# A minibinder against formamidopyrimidine-DNA glycosylase

The starting design is a 93-residue minibinder that lays a strand, a helix and neighboring loops against formamidopyrimidine-DNA glycosylase, a DNA repair enzyme from Pseudomonadota.

Target sequence: MPELPEVETVRLGLTPALVGERLSRVAARRPALRLPIPVDLVQRLTGKVVGSLDRRAKYLLLRMIDGPVALIHLGMSGSMTVGPLAGHAEPGPHDHILFETEAGLRVTFRDPRRFGLITLAEPETLDDHPLLAKLGPEPLSEAFDAEVLVRRLNGRQAPIKAALLDQGVVAGLGNIYVSEALFRAGISPLRPAASVTGAWAEALVAAIRAVLGEAIAAGGSSLRDHRQTDGALGYFQHRFAVYDRVGQPCPGCDCDVARTGGIERMVQSGRSTFFCGRRQR

Starting binder: MKKKDKAEIRVKLKPNPGGLSIKIVAKGKITKEIFEAVKKFLERFIKVLRENPNLRVDLDYEIKNDENKELKKELEKYLKEIEKIQKEKEKKR

The binder's first strand pairs with a target strand, through backbone hydrogen bonds from Val11 and Leu13 to target Val82 and Met80. Its first helix sets Phe41, Arg44, Phe45 and Val48 around target Pro16. Every structure and outcome here reflects a computational prediction of the interface, not a laboratory measurement. Each variant is compared with the baseline, the best design up to that point.

## 1. Glu8, Ile9, Leu55 and Asp60

Changing binder Glu8 to Trp, Ile9 to Val, Leu55 to Asp and Asp60 to Gly is strongly disfavored by the calculation. Ile9 originally rests on target Pro84, and Leu55 on target Thr9 and Leu12, but the variant cannot be placed reliably. A carboxylate beside nonpolar Leu12 may be costly, though any of the edits could contribute.

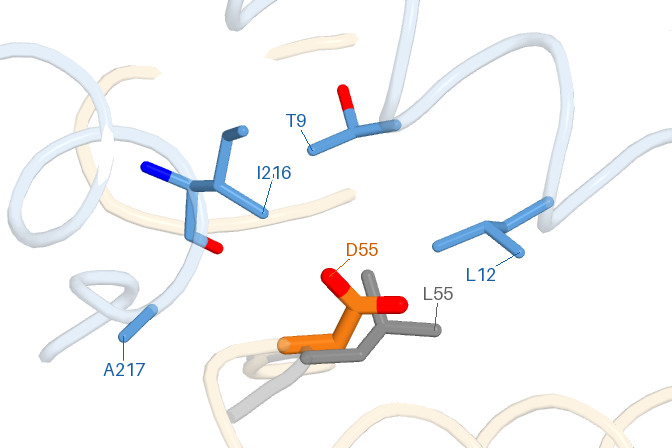
Leu55 to Asp, overlaid on the earlier pose, with the old side chain gray, the new one orange, and target Thr9, Leu12, Ile216 and Ala217 blue. These views use one predicted model apiece and draw its polar contacts as dashes; the text goes by what most predictions agree on, which may be fewer bonds.

## 2. Phe45

The calculation strongly disfavors binder Phe45 to Val. The ring covers target Gly13 and Pro16, and without it no dependable binding mode emerges. Glycine leaves a shallow spot on the target helix, which valine is probably too short to fill.

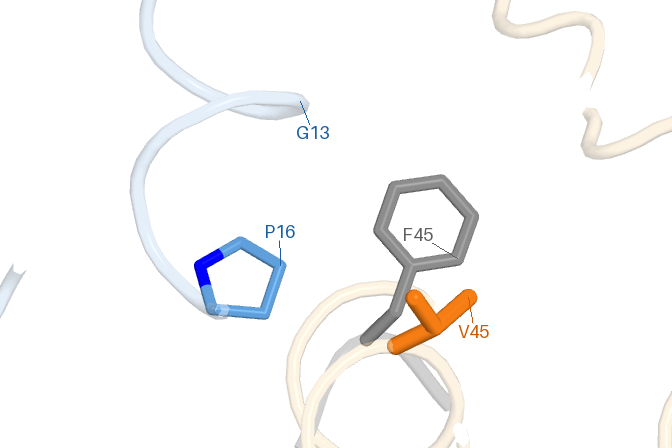
Phe45 to Val beside target Gly13 and Pro16.

## 3. Leu20 and Leu55

Binder Leu20 to Pro with Leu55 to Pro is favored, and becomes the baseline. The loop leucines had both touched target Thr9. In a shifted pose, Pro20 only grazes target Tyr235, Pro55 has no consistent partner, and some packing elsewhere is lost. These contacts do not explain the gain, though proline may help by restricting loop motion.

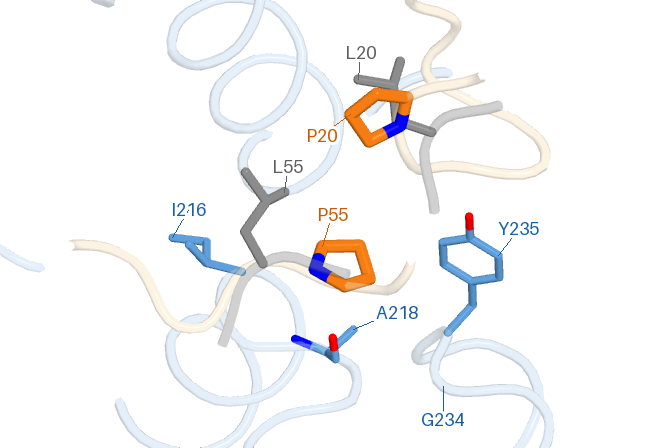
Leu20 to Pro and Leu55 to Pro, with the old binder overlaid on the new pose, near target Ile216, Ala218, Gly234 and Tyr235.

## 4. Arg56

Binder Arg56 to Leu leaves the calculation essentially unmoved, so the baseline stands. Arginine hydrogen-bonds to the backbone of target Gly231 and leans on Leu233, whereas leucine merely brushes target Ala218 and Tyr235. The arginine's contacts appear dispensable.

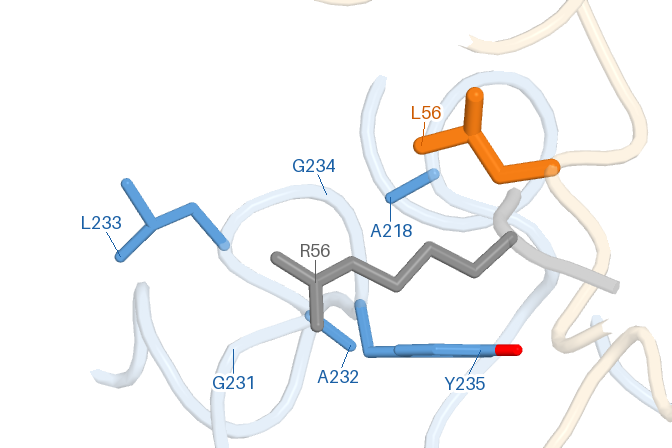
Arg56 to Leu near target Ala218, Gly231, Leu233 and Tyr235.

## 5. Phe41

The edit of binder Phe41 to Val is heavily disfavored. Phenylalanine bridges Pro16 and Ala17 on the target helix and Val82 and Leu105 on its strands, while the valine variant has no credible placement. A small branched side chain probably cannot span this hydrophobic patch.

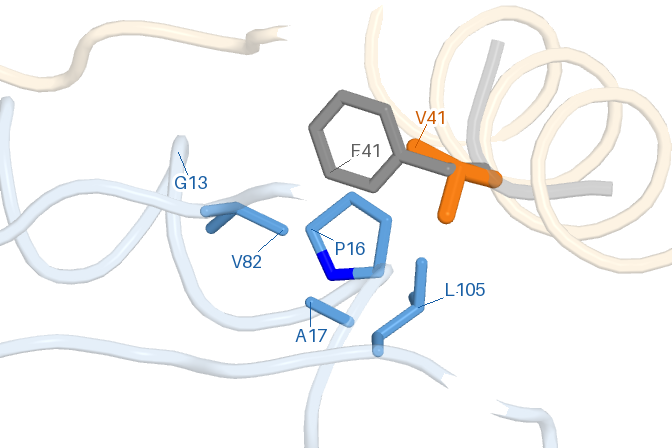
Phe41 to Val among target Pro16, Ala17, Val82 and Leu105.

## 6. Lys6, Ala37, Asn65 and Tyr78

Together, binder Lys6 to Asp, Ala37 to Gly, Asn65 to Asp and Tyr78 to Lys are strongly disfavored. Only Ala37 had been firmly engaged, against target Gly104, yet the whole pose becomes uncertain. Glycine may loosen the first helix, or losing Tyr78 may unsettle the fold; the effects cannot be separated.

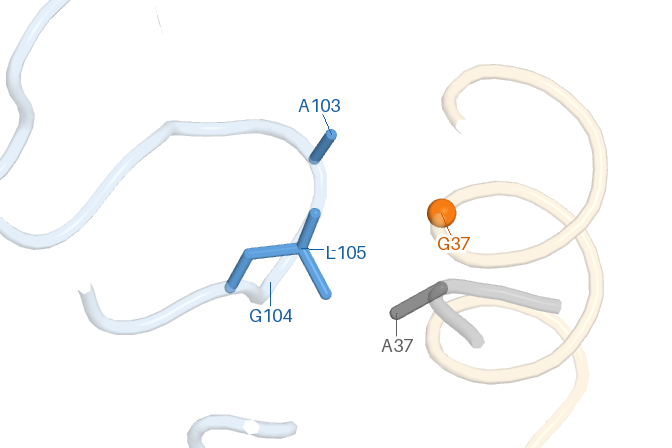
Ala37 to Gly beside target Ala103, Gly104 and Leu105.

## 7. Arg93

The calculation is indifferent to binder Arg93 to Glu, and the edit is not kept. A like-charge encounter with target Arg239 becomes a salt bridge. That looks helpful, but an ion pair at a presumably mobile chain end may be worth little.

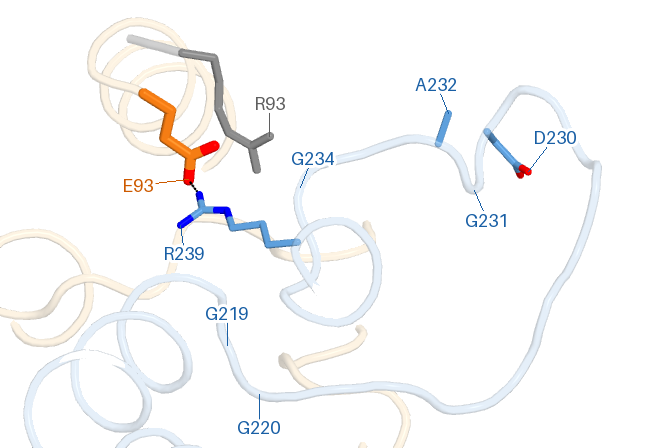
Arg93 to Glu near target Gly219, Asp230 and Arg239.

## 8. Leu13 and Phe41

Pairing binder Leu13 to Phe with Phe41 to Val is sharply disfavored. Leu13 had nestled among target Val10, Gly13, Leu14 and Met80, and the variant lacks a trustworthy pose. Since Phe41 to Val does this alone, the effect of a ring at position 13 remains unknown.

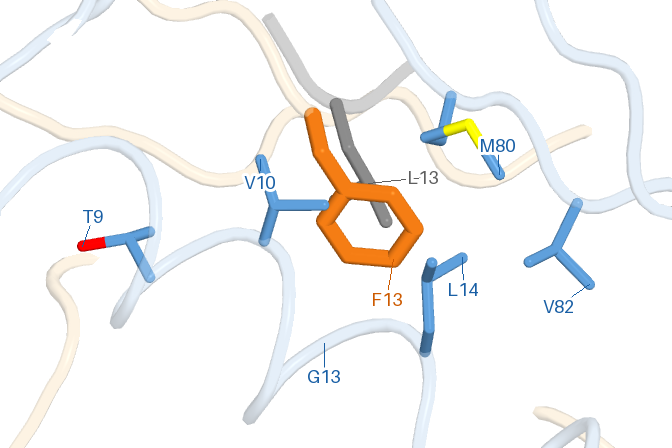
Leu13 to Phe among target Val10, Gly13, Leu14 and Met80.

## 9. Val11 and Phe45

Binder Val11 to Ile with Phe45 to Ile is disfavored by a wide margin. In the baseline, Val11 pairs with the backbone of target Val82 and Phe45 covers target Pro16; afterward, the placement is unresolved. Isoleucine can make the same backbone bond, so the missing ring is the likelier cause.

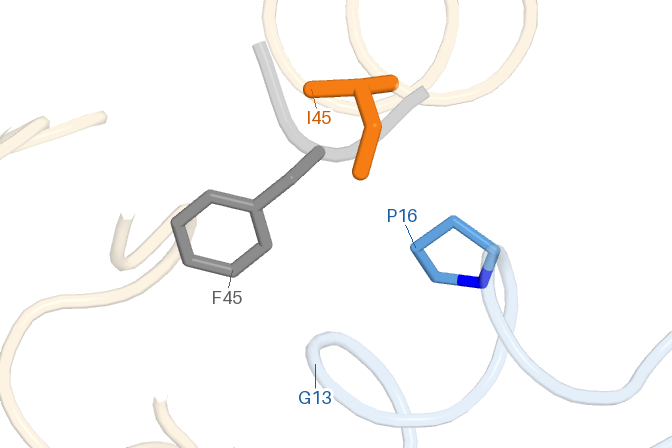
Phe45 to Ile beside target Gly13 and Pro16.

## 10. Gly18 and Phe41

The calculation heavily disfavors binder Gly18 to Ala with Phe41 to Ile. Gly18 had only skimmed target Tyr235, while Phe41 filled the patch between target Pro16 and Val82. No convincing complex remains. Hydrophobicity alone may be insufficient at position 41, although alanine could also strain the loop.

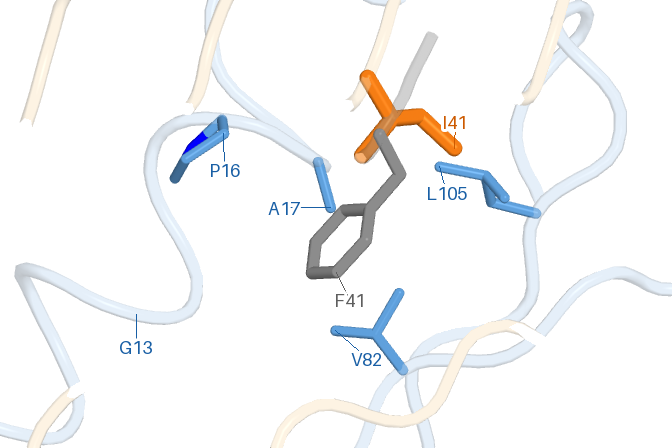
Phe41 to Ile among target Pro16, Ala17, Val82 and Leu105.

## 11. Pro15, Arg44, Phe45 and Asn52

A variant carrying binder Pro15 to Glu, Arg44 to Trp, Phe45 to Ile and Asn52 to Met is strongly disfavored. All are interface residues: Pro15 meets target Pro2, Glu6 and Leu74, Arg44 and Phe45 flank target Pro16, and Asn52 touches target Leu12. The pose becomes unreliable, perhaps through repulsion from Glu6, loss of the Phe45 ring, or loss of Arg44's salt bridge to target Glu21.

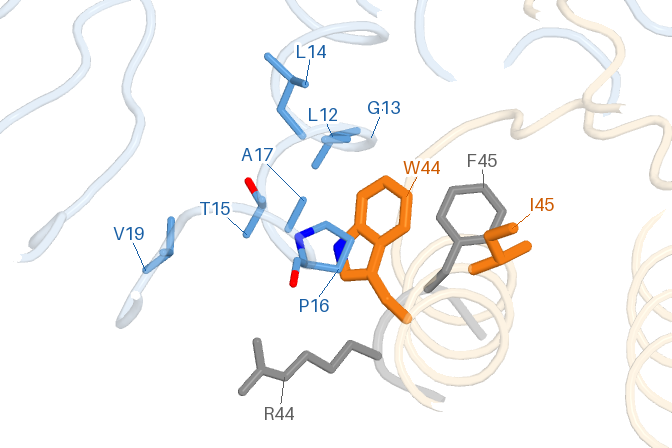
Arg44 to Trp and Phe45 to Ile, overlaid on the earlier pose, near target Leu12, Gly13, Pro16 and Val19.

## 12. Lys14, Ala37, Val38 and Arg56

Binder Lys14 to Glu, Ala37 to Ser, Val38 to Thr and Arg56 to Pro are jointly favored by the calculation, and all enter the baseline. The first three keep their respective target partners, Ser79, Gly104 and Pro84. Position 56 leaves target Gly231 and Leu233 for Ala218.

As the pose shifts, binder Pro15, Pro17 and Ile22 gain packing against target Val10, Ile176 and Thr9, respectively. Better seating may explain the result, but no single edit can be credited.

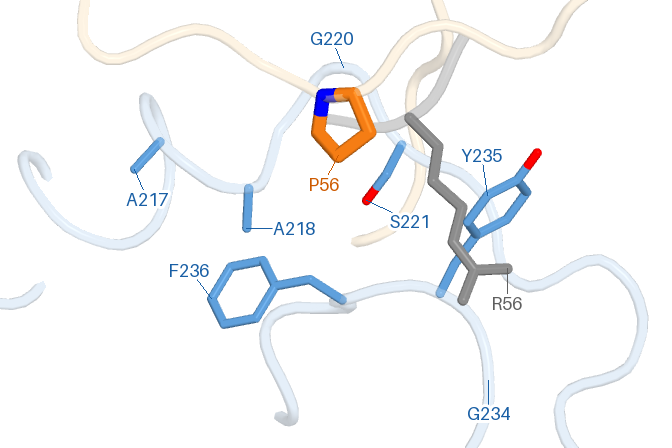
Arg56 to Pro near target Ala217, Ala218 and Tyr235.

## 13. Val57

Binder Val57 to Phe is disfavored. Neither side chain at this third-strand position makes lasting contact with the target, so the interface offers no explanation. The larger ring may disturb the binder's own packing.

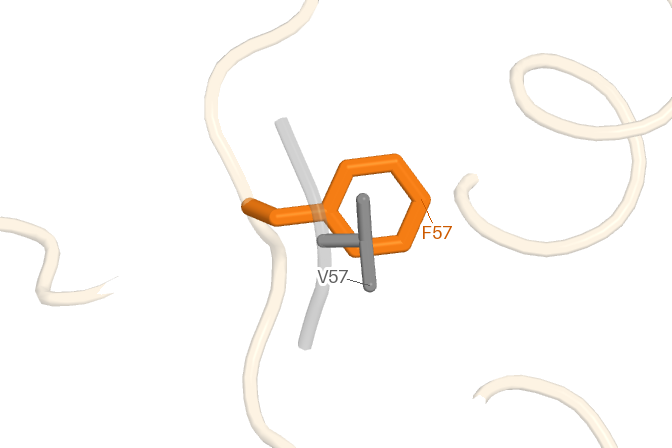
Val57 to Phe, with no target residue close enough to draw.

## 14. Arg44

The calculation strongly disfavors binder Arg44 to Leu. Arginine lies along target Pro16, hydrogen-bonds to the backbone of Val19 and forms a salt bridge with Glu21. With leucine the binder finds no assured position, suggesting that the polar interactions matter here.

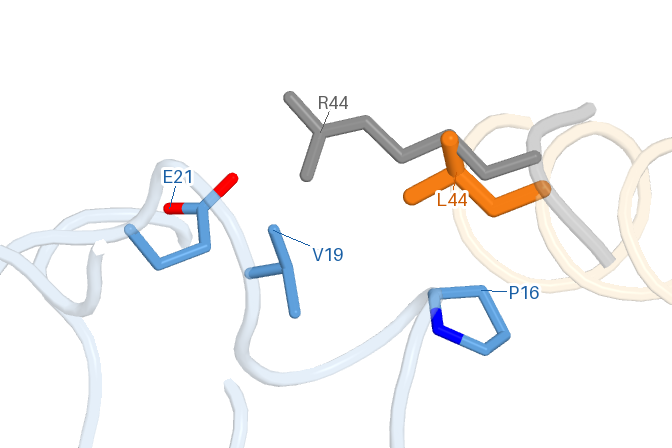
Arg44 to Leu, overlaid on the earlier pose, beside target Pro16, Val19 and Glu21.

## 15. Arg93

Binder Arg93 to Ile makes little difference to the calculation, and arginine stays. Its contact with target Phe236 disappears without replacement. As with glutamate, the identity of this terminal side chain seems unimportant.

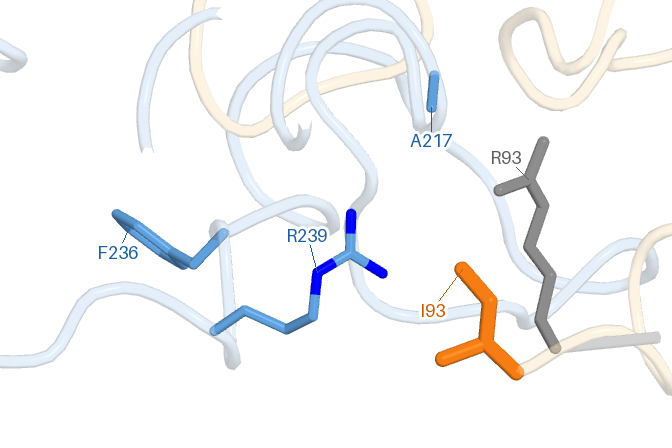
Arg93 to Ile near target Ala217, Phe236 and Arg239.

## 16. Val48

Changing binder Val48 to Tyr is heavily disfavored. Tyrosine still meets target Leu12 and Pro16, while binder Pro17 loses touch with target Ile176. So small a change in contacts hardly explains the penalty; the bulky phenol may fit poorly between the two helices.

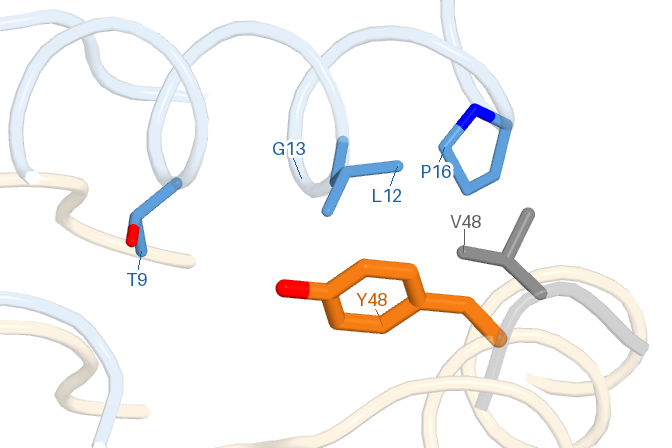
Val48 to Tyr beside target Thr9, Leu12, Gly13 and Pro16.

## 17. Gly19

Binder Gly19 to Asn is favored by the calculation and is kept. Glycine had only glancing contact with target Gly219, Ser221 and Ser222, whereas asparagine hydrogen-bonds to target Arg239. The binder's Gly18 backbone now bonds to target Glu6, and binder Val11 and Pro17 settle against target Val82 and Pro2. Anchoring the loop plausibly outweighs losing Pro17's contact with target Ile176 and Arg44's bond to target Val19.

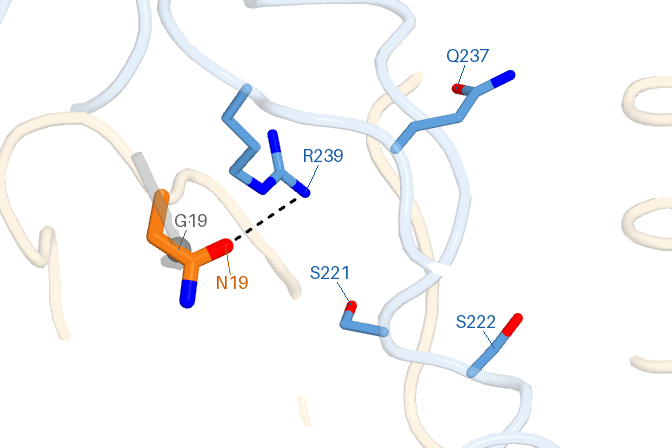
Gly19 to Asn near target Ser221, Ser222, Gln237 and Arg239.

## The resulting design

The best design combines the edits of variants 3, 12 and 17. The calculation strongly favors it over the start and predicts its interface with confidence.

Final binder: MKKKDKAEIRVKLEPNPGNPSIKIVAKGKITKEIFESTKKFLERFIKVLRENPNPPVDLDYEIKNDENKELKKELEKYLKEIEKIQKEKEKKR

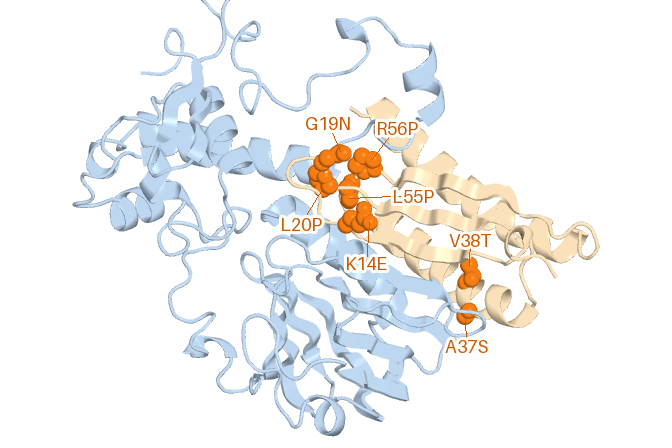
The final complex, with the target pale blue, the binder pale orange and side chains that differ from the start as orange spheres.

## What this target wants from a binder

The predictions favor a helix fitted around target Pro16. On the binder, that means aromatic rings at 41 and 45, an arginine at 44 that reaches target Glu21, and a compact nonpolar residue at 48. Single edits support each choice. Alongside, binder Val11 and Leu13 pair with the target strand and Pro15 sits near target Pro2 and Glu6, though these positions were never varied alone.

In the binder's loops, the predictions favor a hydrogen-bonding asparagine at 19 and, within combined edits, prolines at 20, 55 and 56. Terminal position 93 tolerates either charge or a nonpolar residue. The edits to avoid are small branched replacements for the interface phenylalanines, a nonpolar substitute for Arg44, and bulky rings at 48 or 57.